The surface this binder covers runs from a hydrophobic N-terminal helix to a set of strands and the polar loop beside them. It belongs to a DUF1573 domain-containing protein from Flavobacteriaceae, and the binder is a 90-residue minibinder of two helices. All structures here are modeled, so every effect on binding is a prediction rather than a measurement.

Target sequence: MKNFFAIMMFVFAGVAMNAQANMKFDTDVVDYGTIIQNADGVRTFKVTNTGNEDLIIKDIKSTCGCTVPQKPKGPIAPGATAEIKVKYDTKRLGPIRKTITVYANTENSPYPLKIKGMINKE

Starting binder: SLEEVRERQVERRRRIRRIFQIIRIIMHIIFLILMELIDEDESEELMELLIIIFIAFEILNERLAKKLLEEVEEENEKEIEKLAKEEDND

This is the structural model for those sequences.
């Protein structure tokens, strides 16, 4: 009985190591530069899962309806890279300074991303 | 900055996990010492009781860690959303 229980305790101590996903972005900031009103507003962020468990992006939020994120399809396997698309409403003149926050099953969630730029009238 | 806040949030959650892991390790050591001190030929019922208590502790420690981490995650999400609104332009 004591040897069995000692073995169980050792196994529980060993199982304390957990699988973990992790988000790594090539850049936290995407710059539109200076563009003309109604120009193409779509840009991408590249995310790599540097962990050992599937990366699940639960939600991507923005502070403004003018900025519409699109999360990738399905889970991101360990070592794989996926794209997060962002569409800015380029009918809006003036500076772009917006935050897109990524929520995932990782320790570095919530993860803020930024877009910046300037939209001028023709 | 949002990056500095995110780094602080990550460190806070790592510290909480580390504390619960340390508590778990200490309780495993205490349990092993108690099992060595008990004469198994005379106290089989006591050994069974200690195993039940240990299992209950493992479940409780896991639940408390999960609950605290969920509360901290909600606070972290609200903090990031607030700072994003303050830093974003109109």
């Amino acid at each position: 009985m004591k040897n069995f229980f000692a073995i169980m305790m050792f196994v529980f101590a060993g199982v304390a190591m957990n699988a973990q996903a992790n988000m790594k972005f090539d850049t936290d900031v995407v710059d539109y530069g200076t563009i003309i009103q109604n120009a193409d507003g779509v840009r991408t962020f590249k995310v790599t899962n540097t962990g050992n468990e599937d990366l699940i992006i639960k939600d991507i939020k923005s502070t403004c309806g003018c900025t519409v994120p699109q999360k990738p399809k399905g889970p991101i396997a360990p070592g794989a890279t996926a794209e997060i698309k962002v569409k800015y409403d380029t009918k809006r003149l003036g500076p772009i300074r917006k935050t897109i926050t990524v929520y995932a099953n990782t320790e570095n969630s919530p993860y803020p991303l930024k877009i910046k730029g300037m939209i001028n009238k023709e | 900055s949002l990056e500095e806040v995110r780094e602080r949030q990550v460190e806070r959650r790592r510290r909480i996990r580390r504390i619960f892991q340390i508590i778990r390790i200490i309780m495993h050591i205490i349990f092993l010492i108690l099992m060595e001190l008990i004469d198994e030929d005379e106290s089989e019922e006591l050994m069974e009781l200690l195993i039940i208590i240990f299992i209950a502790f493992e479940i409780l420690n896991e639940r408390l860690a999960k609950k605290l981490l969920e509360e901290v995650e909600e606070e972290n999400e609200k903090e990031i959303e607030k700072l994003a609104k303050e830093e974003d332009n109109d």

The binder's first helix lays Val10, Arg13, Arg14 and Arg17 along the target loop around Glu107. Its second helix and tail follow the strands bearing target Thr99 and Tyr103, while its middle meets the target's N-terminal helix. Each mutant is made from and compared with the baseline, the best design so far.

H28Q ranks worse than the starting design. Neither histidine nor glutamine holds a lasting contact here. Far away, binder Asn89 loses backbone hydrogen bonds to target Pro95 and Arg97, among other shifts, but nothing local explains the drop.

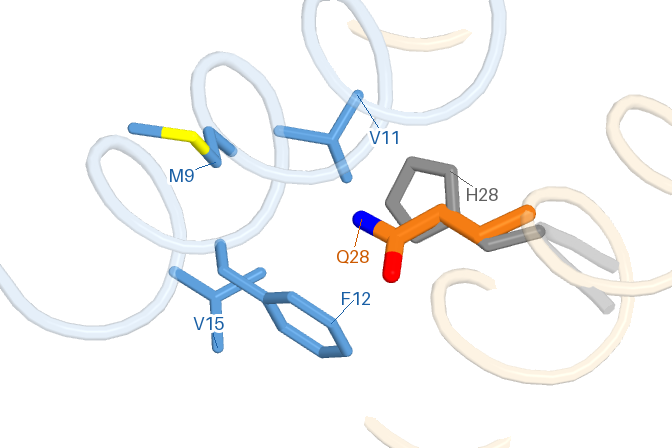
H28Q near target Met9, Val11, Phe12 and Val15, with the old side chain gray, the new one orange and target residues blue. Each close-up shows one of several predicted models, with close polar atoms joined by dashes; the text follows the consensus of the predictions, so the two can differ.

With H28L, predicted binding is unchanged. Leucine reaches target Met9 and Phe10, which the histidine did not steadily touch. The hydrophobic match is reasonable but brings no clear benefit, so His28 stays.

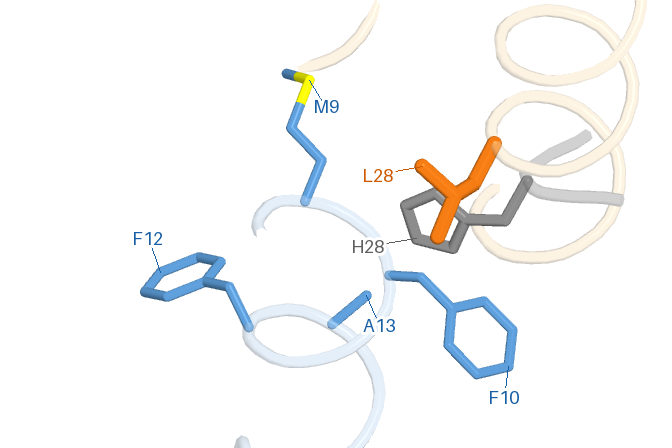
H28L beside target Met9, Phe10, Phe12 and Ala13.

V10T scores above the baseline and is carried forward. Valine rested against target Asn108, whereas threonine touches Glu107 as well. It is about the same size but trades a methyl for a hydroxyl, which probably suits this polar loop, although no hydrogen bond from it appears. Elsewhere, binder Arg6 gains a salt bridge to target Asp28, and binder Asn76 meets target Pro110.

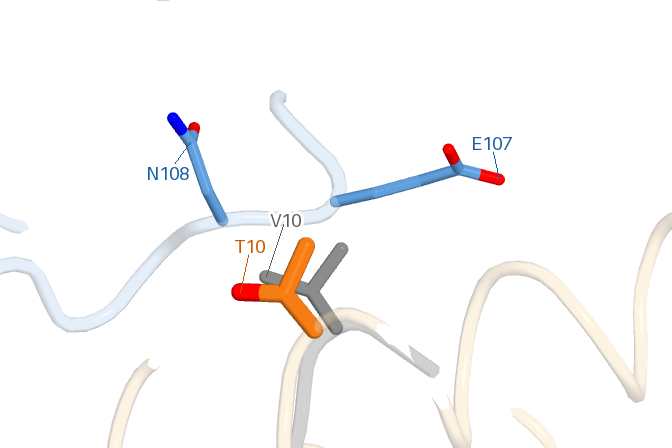
V10T beside target Glu107 and Asn108.

H28W is predicted to be harmless, but no better. In the new baseline, binder His28 touches target Phe10; tryptophan lies against Met8 and Val11 instead, and nearby binder residues find additional partners on that helix. Again, added hydrophobic contact here earns nothing.

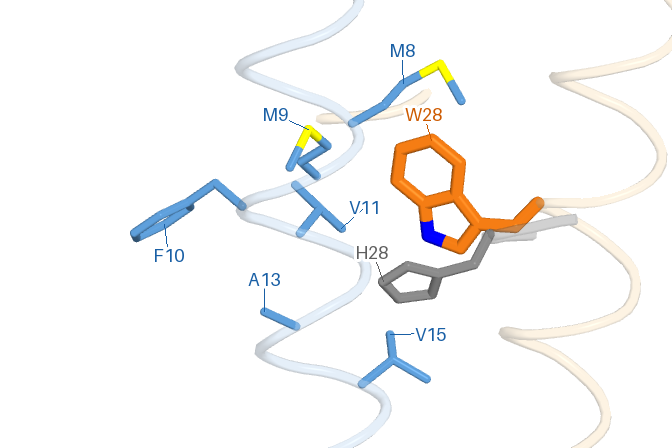
H28W with target Met8, Phe10, Val11 and their neighbors.

Predicted binding is reduced by L32V/N76Y. The shorter valine gives up leucine's contact with target Ala6, while tyrosine keeps the contact with target Pro110 and adds a hydrogen bond to its backbone. Binder Glu81 also loses its salt bridge to target Lys61 and its hydrogen bond to Tyr103. Those losses may outweigh the gain, but neither edit can be blamed alone.

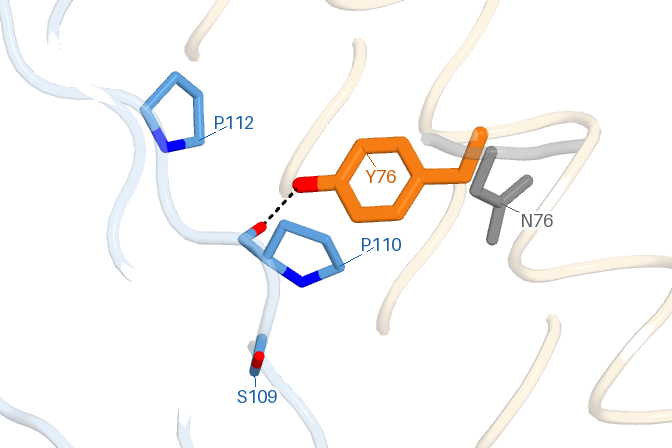
N76Y beside target Ser109, Pro110 and Pro112.

T10L scores far below the baseline. Leucine touches target Glu107 and Asn108 just as threonine did, but binder Arg13 exchanges its hydrogen bonds to the backbone of target Thr106 and Ser109 for bonding to Glu107. A larger, wholly nonpolar side chain probably fits poorly against this loop and disturbs its neighbor.

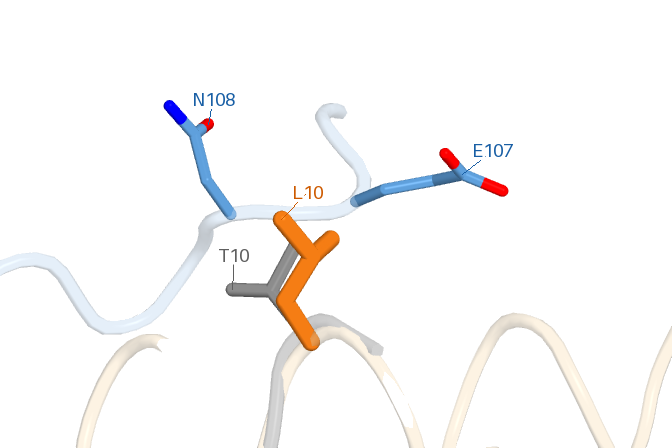
T10L beside target Glu107 and Asn108.

E40D ranks level with the baseline. Aspartate keeps the charge but is a methylene shorter, and it loses glutamate's contact with target Lys2. That contact seems to matter little.

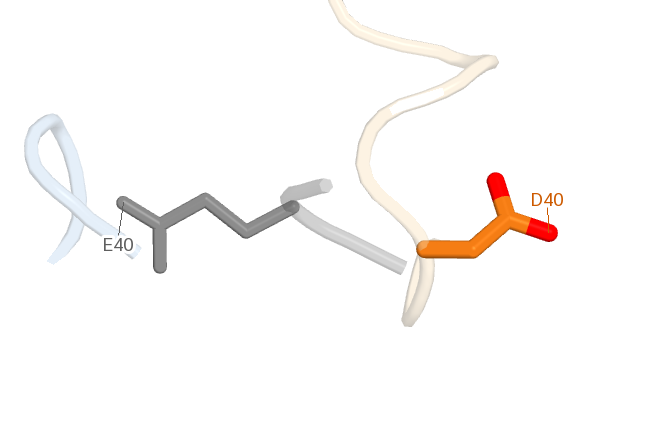
E40D, with the old binder laid onto the new pose and no target residue close enough to draw.

R14V/L32Y leaves predicted binding unchanged. Valine still touches target Glu107 but cannot form arginine's salt bridge, and tyrosine loses leucine's contact with target Ala6. The bridge from binder Arg6 to target Asp28 goes too, suggesting that none of these interactions is essential.

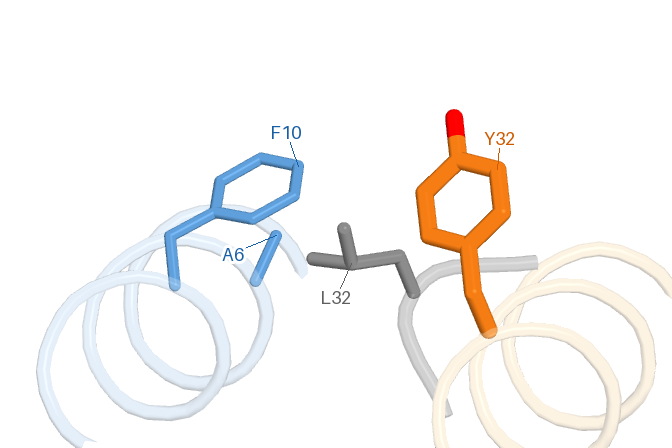
L32Y near target Ala6 and Phe10.

R6N/R13K ranks better and becomes the baseline, with Thr10 retained. Binder Arg6 paired with target Asp28 and lay against Tyr111 and Pro112; asparagine keeps Pro112 and hydrogen-bonds to the backbone of Asn108 and Pro110. At binder position 13, arginine bonded to the backbone of target Thr106 and Ser109, whereas lysine bonds to that of Glu107 and Ser109 and leans on Glu107. A better hold on the loop's main chain is the likely gain, though the two edits' shares cannot be separated.

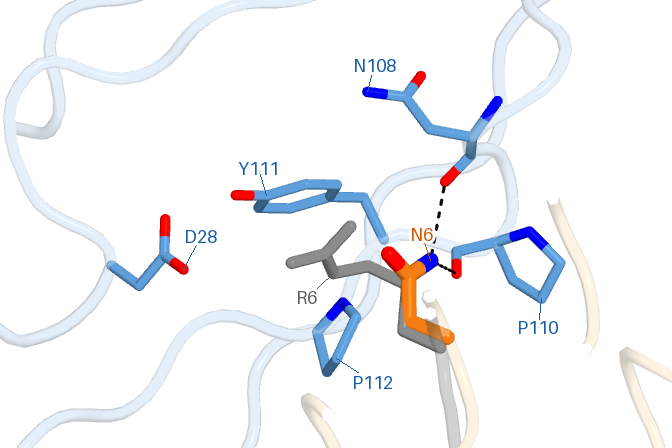
R6N among target Asp28, Asn108, Pro110, Tyr111 and Pro112.

E3M scores about the same as this baseline. Methionine removes a negative charge close to target Asp28 and settles against Tyr111 and Pro112. Both changes look favorable, so the contacts do not explain the flat result.

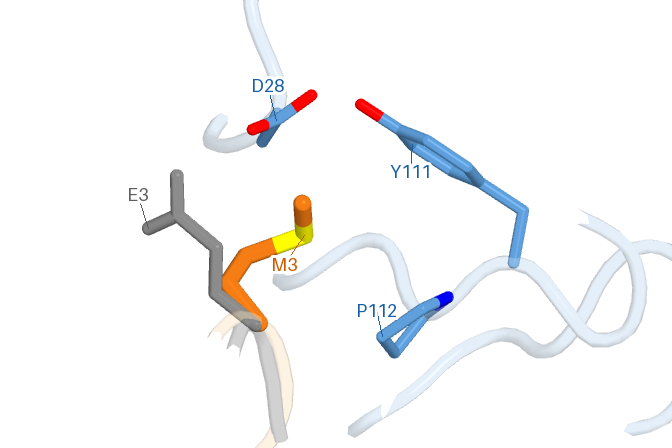
E3M near target Asp28, Tyr111 and Pro112.

Predicted binding is also unchanged with N76D. Aspartate touches target Pro110 as the similarly shaped asparagine did, and binder Glu77 regains contact with that proline. The added charge appears to be tolerated.

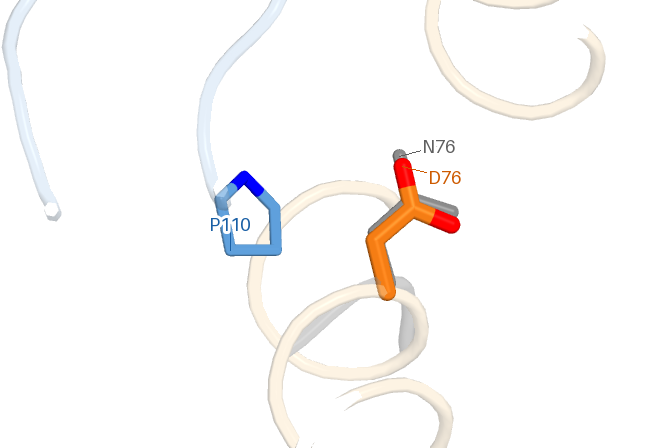
N76D beside target Pro110.

Q21W ranks neither better nor worse. Neither glutamine nor the much larger tryptophan engages the target consistently, so the ring probably has little to contribute here.

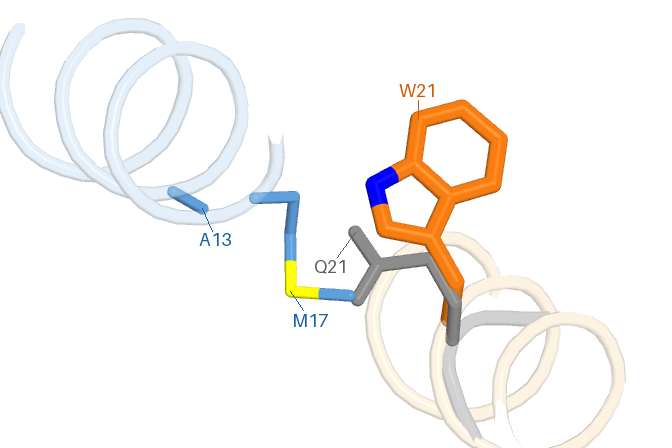
Q21W near target Ala13 and Met17.

A84N/D88Y is predicted to be very harmful. Binder Ala84 sat against target Thr99, while binder Asp88 hydrogen-bonded to target Thr63 and to both the side chain and backbone of Thr99. Tyrosine loses those bonds and merely rests on target Thr63 and Cys64; asparagine touches Thr63 and bonds to Thr101. Binder Glu81 and Glu87 also lose hydrogen bonds to target Tyr103 and Arg97, respectively. Dismantling the aspartate's polar network is a plausible cause, but this mutant does not isolate it.

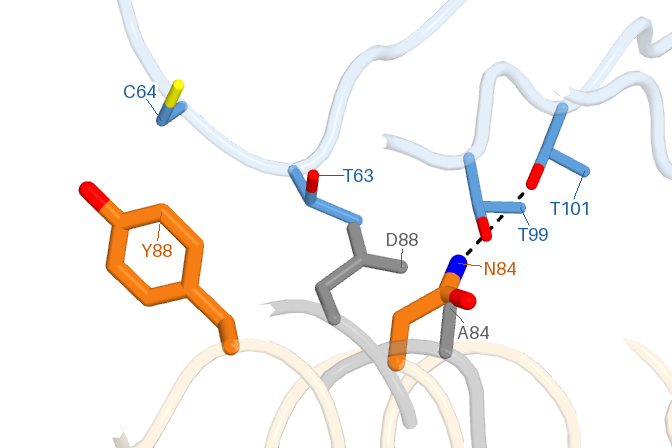
A84N/D88Y with target Thr63, Cys64, Thr99 and Thr101, the old binder laid onto the new pose.

I55L scores on a par with the baseline. Leucine reaches target Phe10, where isoleucine had no stable partner, yet this extra contact with the N-terminal helix makes no evident difference.

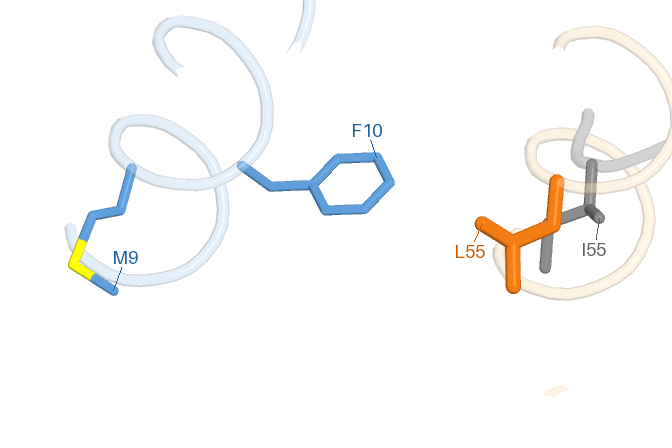
I55L near target Met9 and Phe10.

R17Y/R24L is predicted to be harmless, without being helpful. Binder Arg17's salt bridge to target Glu107 gives way to a tyrosine that only grazes Met17, Asn18, Gln20 and Glu107. Leucine loses the contact that binder Arg24 made with target Ala13. Both arginines look replaceable.

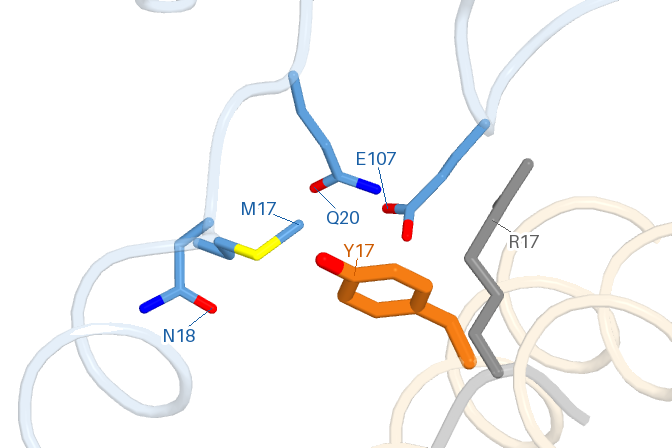
R17Y near target Met17, Asn18, Gln20 and Glu107.

For R24Q/A84V, predicted binding is unchanged. Glutamine keeps the contact with target Ala13 and adds Met17, while valine keeps target Thr99 and adds Thr63, although binder Ile80 slips off target Thr101. Binder position 84 apparently has room for a slightly larger nonpolar group, at least in this pairing.

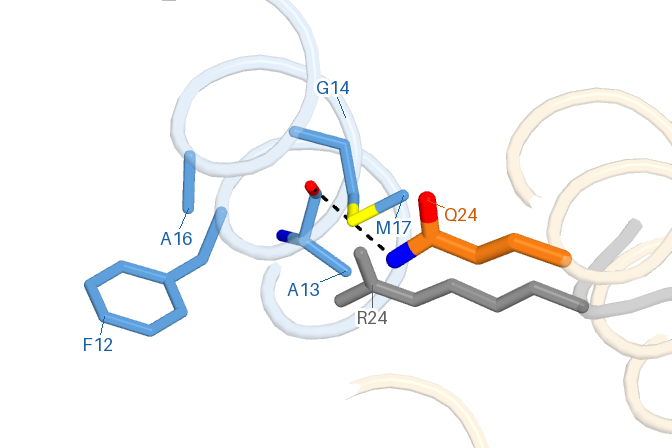
R24Q with target Ala13, Met17 and their neighbors.

E62R ranks alongside the baseline. Neither side chain makes a persistent contact with the target, which probably explains why even a charge reversal has so little effect.

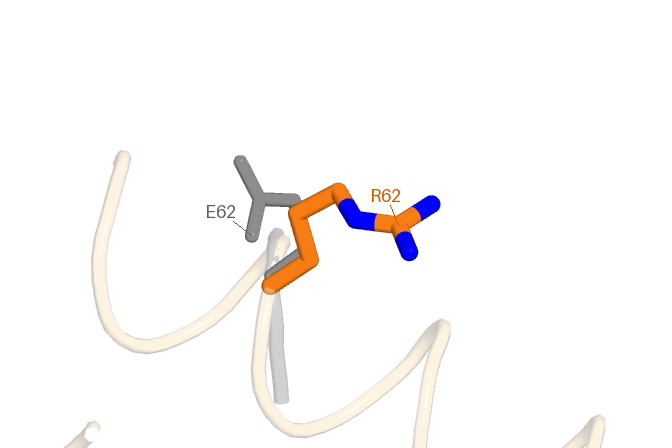
E62R, with no target residue close enough to draw.

T10V/K13R greatly reduces predicted binding. It restores two starting residues while keeping binder Asn6. Valine retains target Asn108 but loses Glu107; arginine bonds to the backbone of target Glu107 and Ser109 as lysine did, but without nestling against Glu107. Although unedited, binder Asn6 loses its hydrogen bonds to the backbone of target Asn108 and Pro110. This suggests that it depends on Thr10, Lys13 or both to sit properly against the loop.

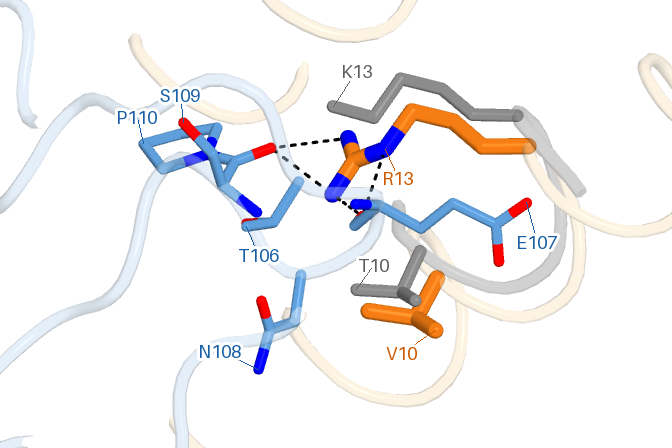
T10V/K13R along the target loop from Thr106 to Pro110.

R24W scores level with the baseline. Tryptophan touches target Ala13 just as arginine did, and its extra bulk finds no new partner, so Arg24 stays.

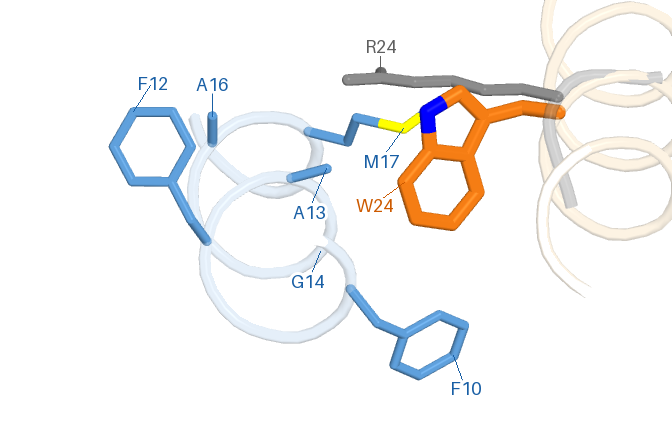
R24W with target Phe10, Ala13, Met17 and their neighbors.

The best design overall carries R6N/V10T/R13K. It ranks far better than the start, and its interface is predicted with confidence.

Final binder: SLEEVNERQTERKRRIRRIFQIIRIIMHIIFLILMELIDEDESEELMELLIIIFIAFEILNERLAKKLLEEVEEENEKEIEKLAKEEDND

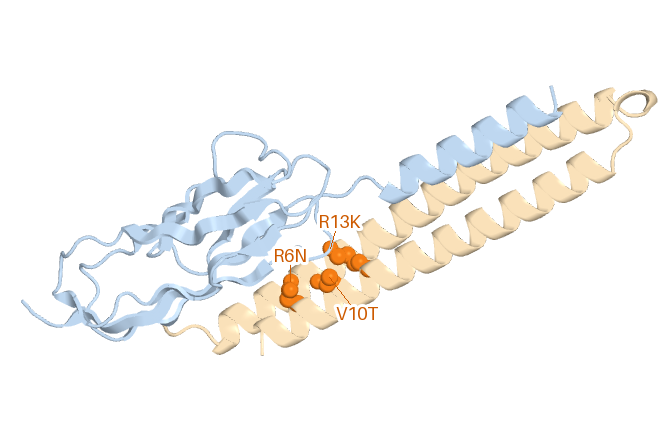
The final complex, with the target pale blue, the binder pale orange and the side chains changed by R6N/V10T/R13K as orange spheres.

The predictions favor, above all, a polar fit to the target segment from Glu107 to Pro112. On the binder, that means a short hydrogen-bonding side chain such as asparagine at position 6, a small polar threonine at 10, and a lysine at 13 that reaches the loop's backbone. These are best treated as a set, with nonpolar residues at 10 avoided, especially one as large as leucine.

Along the target's strands, the models favor keeping a small nonpolar residue at binder position 84 together with Asp88, which bonds to target Thr63 and Thr99; the asparagine and tyrosine pair is one to avoid. Binder Glu81's links to target Lys61 and Tyr103 and the tail's backbone hydrogen bonds also look worth preserving, though that evidence is indirect. By contrast, the salt bridge from either binder Arg14 or Arg17 appears dispensable, and adding hydrophobic contact with the target's N-terminal helix brings no predicted gain.